# Mutating a minibinder against a Geomicrobium phosphoglycerate mutase family 2 protein

Target, phosphoglycerate mutase family 2 from Geomicrobium: MSTSCYFIRHAHATYSDDERNRSLSSVGRIQSEAIAKQFESIKVDQIVSSPYHRAIQTIKPLAKQKGLSVQLEDAFRERESGLGFEPNFEEKIKALWENPDLYYGSGESNGQAQRRGQAATKQLIEAHENKSIVIATHGNLLTLILSTYDPSFTFESWRMMPMPAIYKVIVSKTQVEIKAIDLS

Starting minibinder: MKKLIKKLRKKARKKVREEDASKVDESIPSFDKLFDKRAKEMLDKGLMPGPNLKNALKIGEEVRFFLRAG

In silico complex, binder last:
Amino acid sequence: MSTSCYFIRHAHATYSDDERNRSLSSVGRIQSEAIAKQFESIKVDQIVSSPYHRAIQTIKPLAKQKGLSVQLEDAFRERESGLGFEPNFEEKIKALWENPDLYYGSGESNGQAQRRGQAATKQLIEAHENKSIVIATHGNLLTLILSTYDPSFTFESWRMMPMPAIYKVIVSKTQVEIKAIDLS
Amino acid sequence: MKKLIKKLRKKARKKVREEDASKVDESIPSFDKLFDKRAKEMLDKGLMPGPNLKNALKIGEEVRFFLRAG
Repeated sequence: MSTSCYFIRHAHATYSDDERNRSLSSVGRIQSEAIAKQFESIKVDQIVSSPYHRAIQTIKPLAKQKGLSVQLEDAFRERESGLGFEPNFEEKIKALWENPDLYYGSGESNGQAQRRGQAATKQLIEAHENKSIVIATHGNLLTLILSTYDPSFTFESWRMMPMPAIYKVIVSKTQVEIKAIDLS
Repeated sequence: MKKLIKKLRKKARKKVREEDASKVDESIPSFDKLFDKRAKEMLDKGLMPGPNLKNALKIGEEVRFFLRAG
């Protein structure tokens, strides 16, 4: 008895101050089609996404291919850093990873983001015994969720993560297996 | 504004493109906007006393990391 969760970091997106609504780039749209192709022979029972537009766009070709609607889950939105483009941005992001309780301004800590992502993941797993779920989300949050199963996922894991990236997480009663899936 | 800053921006942008072969030209407007904002800030505060390739490449790396972090 197991649940397969395919976590997807959204494809390449253009920058905009409108974090919720910024869109995939031209390359990102091509990558979204490649994701659908990767899943042609893979069973998918449900598709869940962050409500952020770039995440929805990333799995929309897959949803069409499978004839599935996209269920929005706010808990899979990106970790809000509380930072804009400012001096020492990378060092400040690394500090969030070094101290899970640290937050800036009106942002959230990595611990807060991890807890909401972990809770939503747990609920999906409990509701989908012997099913396969696709979850579209973001780089920081995905890495935080993976670290709840495997503590070797760290700041460097996030920094090196491709965009898009696919991680298959198989959860059974006795173990959790994590496998990165290549988009070739 | 200044021709020299624009030249340094182009050098910093070229390094980002060469290191990220999957990056598309659609990121160039965002790179240039953020680069110019940071360069103007440093000039206004007297933190960049003249054209300096090291500072331009550092700004470029900061912009690249920020754009990839989302």

All structures and binding effects here are computed predictions, not laboratory measurements.

## Trial 1: S27→Y

Problem: Is S27→Y, in the binder's second helix, expected to enhance or reduce affinity?

Solution: It is expected to reduce it sharply. Serine only grazes target H12, and with tyrosine the binder cannot be placed reliably, perhaps because the ring is too bulky. The starting design remains the template, the best design so far.

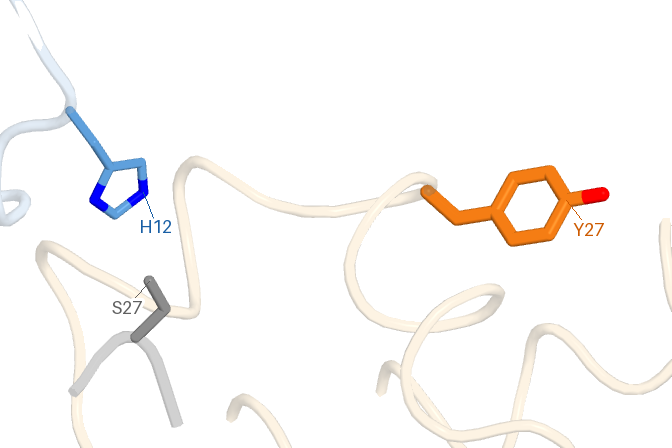
S27→Y overlaid on the earlier pose near target H12, with the old side chain gray, the new one orange and target residues blue. Dashes in these pictures mark polar contacts in a single prediction; a bond that most other predictions lack is treated as absent in the text.

## Trial 2: L34→V

Problem: Does L34→V strengthen or weaken the modelled complex?

Solution: It weakens it. Leucine in helix 2 rests against target F85, whereas valine leaves the docking uncertain. Its shorter side chain may not reach the ring, and it suits a helix less well. Leucine stays.

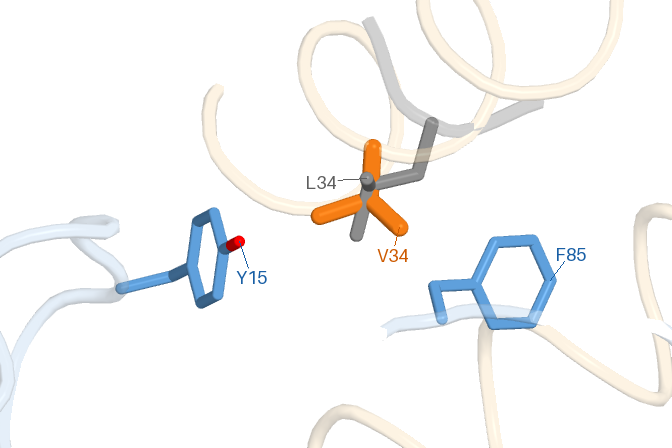
L34→V beside target Y15 and F85.

## Trial 3: E26→Q

Problem: What is the predicted binding verdict on E26→Q?

Solution: Indifferent, with no real change. Glutamate in helix 2 touches target S25 and hydrogen-bonds to the backbone and side chain of target S26. Glutamine holds no lasting contact, suggesting that those bonds contribute little. The template is unchanged.

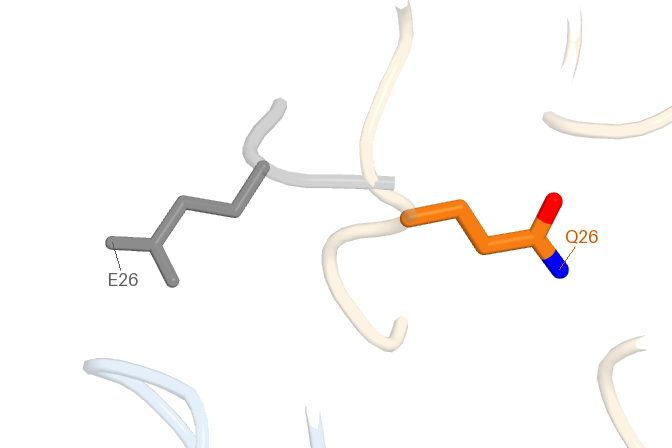
E26→Q with the old binder overlaid on the new pose and no target residue close enough to draw.

## Trial 4: E26→V + K37→L + E62→V

Problem: Before ordering E26→V + K37→L + E62→V, should you expect it to hurt binding?

Solution: Yes, predicted binding suffers. Valine cannot reproduce the E26 side chain's hydrogen bonds, while K37 and E62 had only brushed target F85. With three charged residues turned hydrophobic, no dependable pose emerges, though no single mutation can be blamed. None is kept.

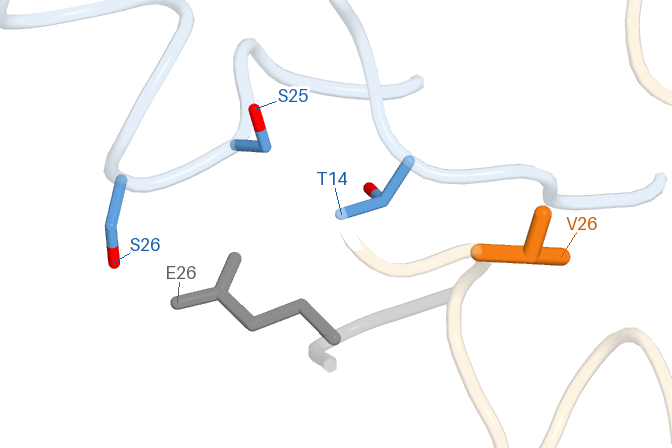
E26→V overlaid on the earlier pose near target T14, S25 and S26.

## Trial 5: S27→D

Problem: Is S27→D expected to be affinity-enhancing or affinity-reducing?

Solution: It is expected to be enhancing. Where serine skimmed target H12, aspartate sits against target T14 and hydrogen-bonds to the backbone of target Y15. A short hydrogen-bond acceptor seems to suit this loop better than the bulky tyrosine did. Although binder G70 loses a backbone bond to target R22, this variant becomes the template.

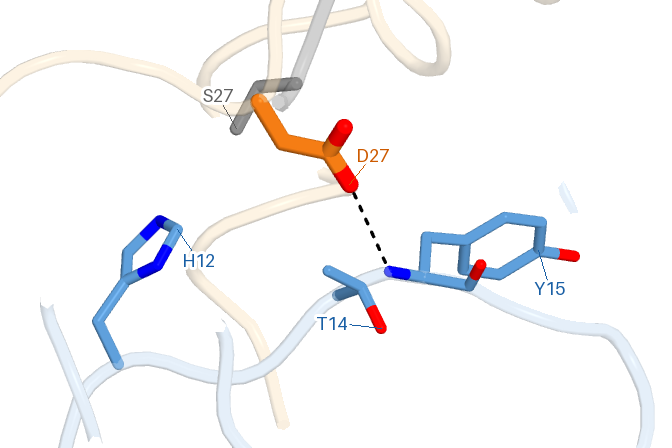
S27→D beside target H12, T14 and Y15.

## Trial 6: F65→E

Problem: Does F65→E make the predicted complex stronger or weaker?

Solution: Weaker. From helix 3, phenylalanine nestles among target F89, E90, I93, F155, W158 and R159. Glutamate gives up that packing and brings negative charge near target E90, probably a poor match for this largely hydrophobic pocket. Backbone bonds at the binder's tail also rearrange. F65 stays.

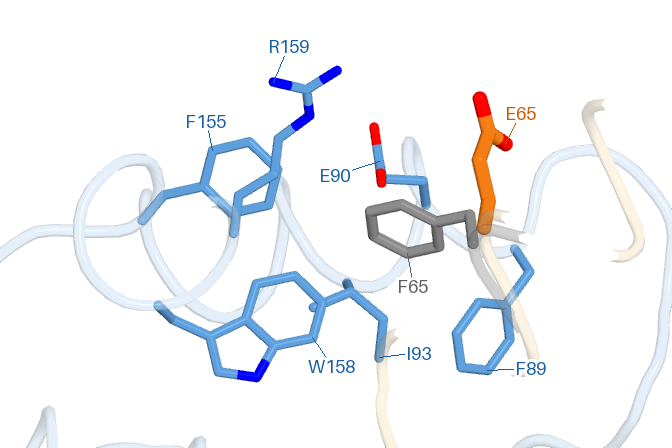
F65→E among target F89, E90, I93, F155, W158 and R159.

## Trial 7: S30→W

Problem: What is the computed verdict on S30→W?

Solution: Indifferent, with predicted binding about the same. Serine in helix 2 scarcely reaches target Y15, while tryptophan leans on it. Binder V24 and E26 also gain contacts with target H12 and T14, respectively. The contacts do not explain why this brings no benefit. Serine is retained.

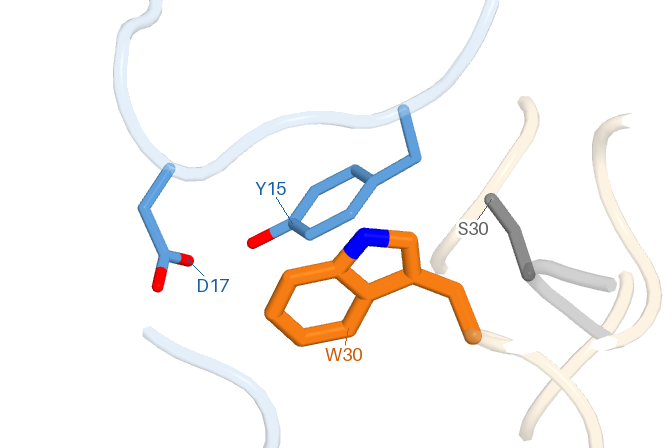
S30→W beside target Y15 and D17.

## Trial 8: L34→I + F65→K + R68→Y

Problem: Is L34→I + F65→K + R68→Y predicted to hurt binding?

Solution: Yes, severely. In the template, L34 touches target Y15 and F85, F65 fills its pocket, and the R68 backbone bonds to target R9. The variant has no trustworthy pose. Lysine in the hydrophobic pocket is a plausible cause, but is not tested alone. The template stands.

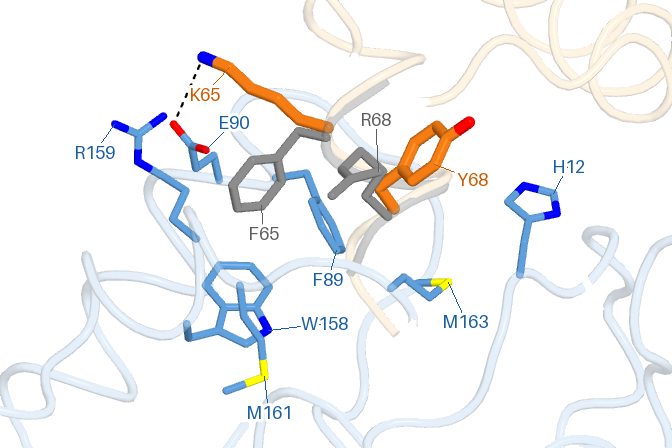
F65→K + R68→Y with target residues including F89, E90, W158 and M161.

## Trial 9: V24→L + D27→A + R68→Q

Problem: Is V24→L + D27→A + R68→Q expected to raise or lower affinity?

Solution: It is expected to lower it. Loop position 24 loses its contact with target V27, and alanine loses aspartate's hold on target T14 and Y15. Glutamine keeps the backbone bond to target R9, removes a positive charge beside it and bonds to the backbone of target R159, while binder G70 regains target R22. The losses apparently outweigh the gains, and nothing is carried forward.

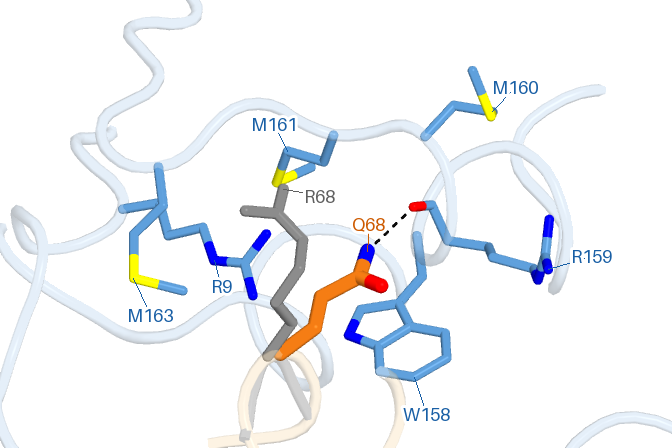
R68→Q near target R9, W158, R159 and M161.

## Trial 10: K10→E + K54→E + G70→D

Problem: Does K10→E + K54→E + G70→D strengthen or weaken the modelled complex?

Solution: It strengthens it. The terminal glycine made backbone bonds to target H10 and R54. Aspartate forms salt bridges with target R22 and R54 and hydrogen-bonds with target R9, H10 and G139. Its carboxylate plausibly suits this arginine-rich site, despite target E19 nearby.

Positions 10 and 54, in binder helices 1 and 3, make no persistent target contact before or after. G70→D is therefore the likeliest contributor, though it is not isolated. All three enter the template.

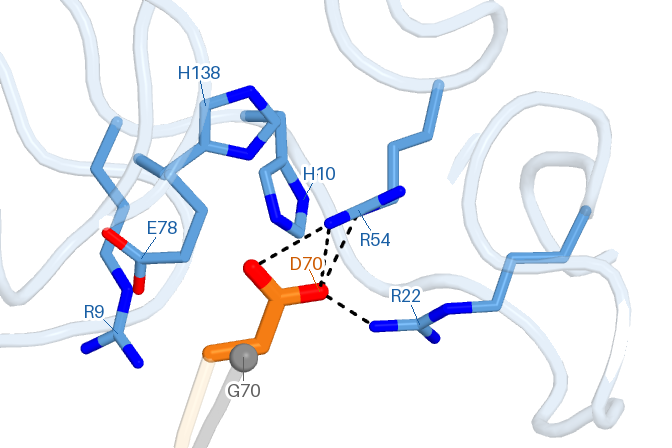
G70→D among target R9, H10, R22, R54, E78 and H138.

## Trial 11: L34→K + F65→H + L67→H

Problem: What is the binding verdict on L34→K + F65→H + L67→H?

Solution: Unfavorable, with much weaker predicted binding. L34 had covered target F85, F65 the pocket around target F89, and L67 target Y15. With all three polar, the binder finds no convincing placement, probably for lack of hydrophobic packing. The mutations are discarded.

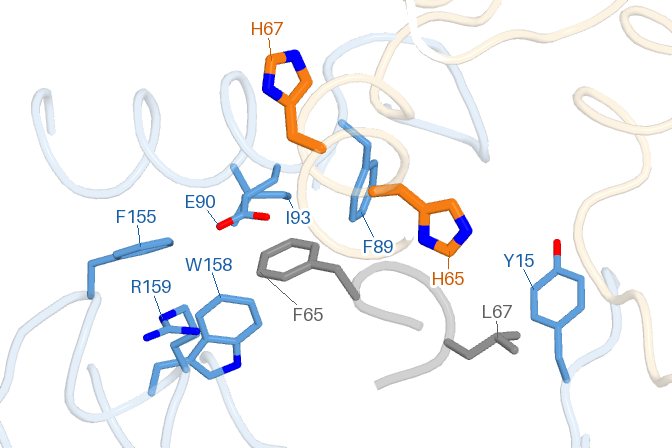
F65→H + L67→H overlaid on the earlier pose near target Y15, F89, I93 and W158.

## Trial 12: L34→G + R38→Q + R68→K

Problem: Before L34→G + R38→Q + R68→K goes on an order sheet, is it expected to harm binding?

Solution: Yes, greatly. L34 and R38 had both met target F85, R38 also reached target P87, and R68 bonded to target R9 and M161. The new pose is uncertain. Glycine removes a packing side chain and may loosen helix 2, although the other mutations could share the blame. The template is kept.

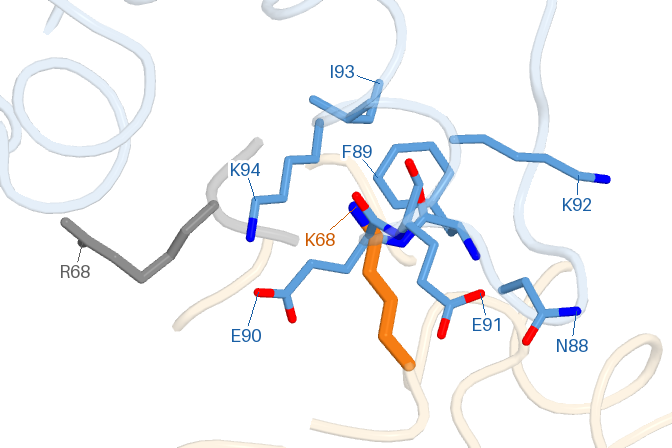
R68→K with target residues N88 through K94.

## Trial 13: D27→F + R38→A + F66→Y

Problem: Is D27→F + R38→A + F66→Y expected to enhance or reduce affinity?

Solution: A large reduction is expected. F27 trades aspartate's contacts with target T14 and Y15 for a glancing touch on target H12. A38 keeps target F85 but loses P87, while Y66 preserves packing against target Y15, G84, F85 and F89. New contacts from binder K23 and E26 do not compensate. The result echoes S27→Y, suggesting without proving that rings fit poorly there. None is adopted.

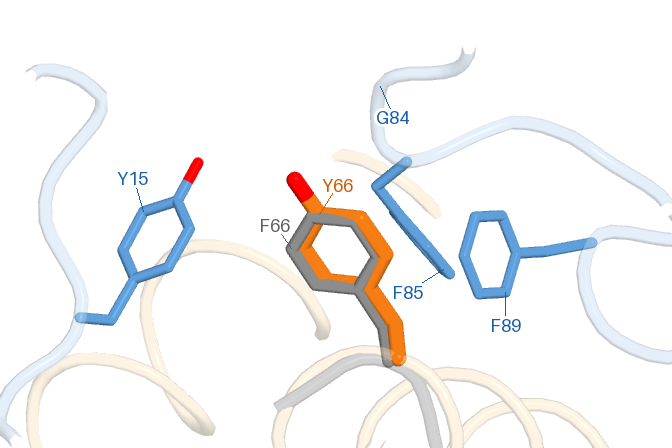
F66→Y among target Y15, G84, F85 and F89.

## Trial 14: E26→Q + D27→K + A69→P

Problem: Does E26→Q + D27→K + A69→P tighten or loosen the predicted complex?

Solution: It loosens it drastically. In the template, E26 touches target H12 and V27, D27 holds target T14 and Y15, and A69 lies against target F89 and W158 with a backbone bond to target N140. No reliable pose survives. Lysine reverses the charge at position 27, and proline restricts the backbone and removes its amide hydrogen, so either could be responsible. The template stands.

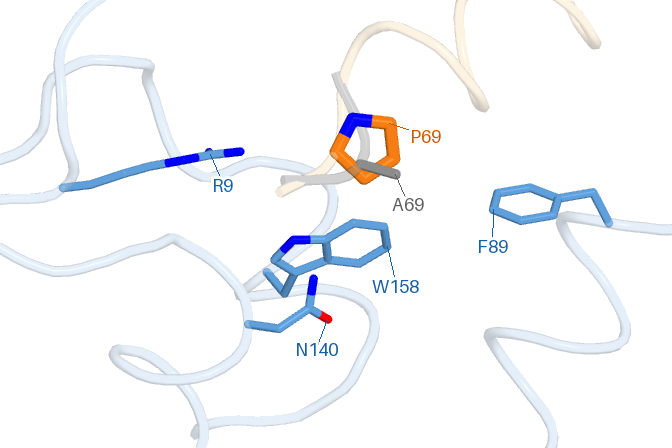
A69→P beside target R9, F89, N140 and W158.

## Trial 15: K23→F + G50→K + V63→I

Problem: What is the verdict on K23→F + G50→K + V63→I?

Solution: Favorable, with stronger predicted binding. Loop positions 23 and 50 have no stable target contact in either version. Position 63 meets target F85 in both, and the larger isoleucine may fit more snugly. Binder V24 gains target V27, binder E26 gains target S25, and binder D27 exchanges target T14 and Y15 for a hydrogen bond to target H12. These contacts single out no one mutation, and all three join the template.

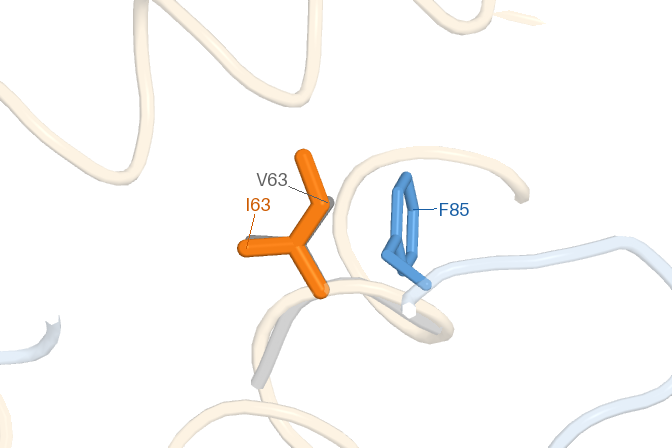
V63→I beside target F85.

## Trial 16: V24→A + L67→Y + R68→Q

Problem: Would you expect V24→A + L67→Y + R68→Q to hurt binding?

Solution: Yes, predicted binding suffers. Valine rested on target H12 and V27, whereas alanine hardly reaches the latter. Y67 still meets target Y15. Q68 keeps the bonds to target R9 and M161 and adds others to the backbones of target W158 and R159. Binder D70, however, loses its packing against target H10 and its bond to target H138. The losses at positions 24 and 70 may outweigh the new bonds. The template is unchanged.

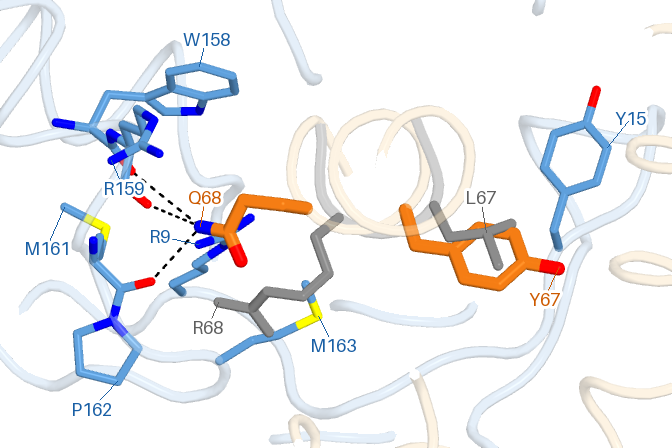
R68→Q + L67→Y near target R9, Y15, W158, R159 and M161.

## The resulting design

The overall best is the trial 15 design, carrying K10→E + K23→F + S27→D + G50→K + K54→E + V63→I + G70→D. It is predicted to bind far better than the starting design, and its interface is modelled with confidence.

Final sequence: MKKLIKKLREKARKKVREEDASFVDEDIPSFDKLFDKRAKEMLDKGLMPKPNLENALKIGEEIRFFLRAD

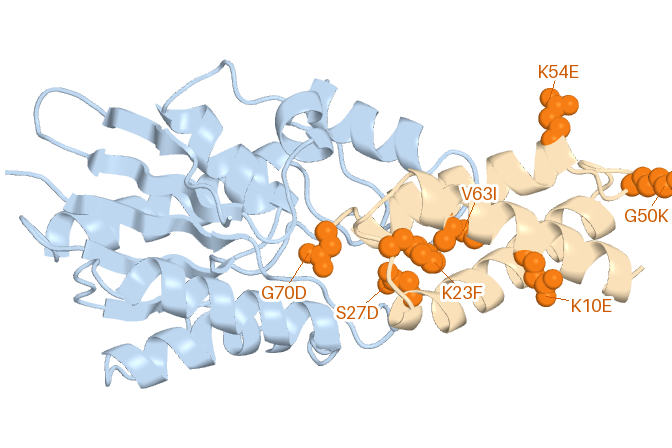
The final complex, with the target pale blue, the binder pale orange and side chains that differ from the start as orange spheres.

## What this target wants from a binder

The predictions favor a hydrophobic center. Binder F65 occupies the pocket lined by target F89, I93, F155 and W158, with the small A69 alongside. Binder L34, I63 and F66 gather around target F85, supported by R38 and E62, while binder F66 and L67 cover target Y15. Single mutations support phenylalanine at 65 and leucine at 34, while the other assignments rest on contacts and combined mutations.

They also favor aspartate at two polar sites: binder position 27, beside the target's H12–Y15 loop, and position 70, facing target R22 and R54. Only the first is tested alone.

The predictions argue against aromatic rings at binder position 27, shorter side chains at 34 and charge at 65. Extra contacts are no guarantee, since tryptophan at 30 adds packing without improving predicted binding.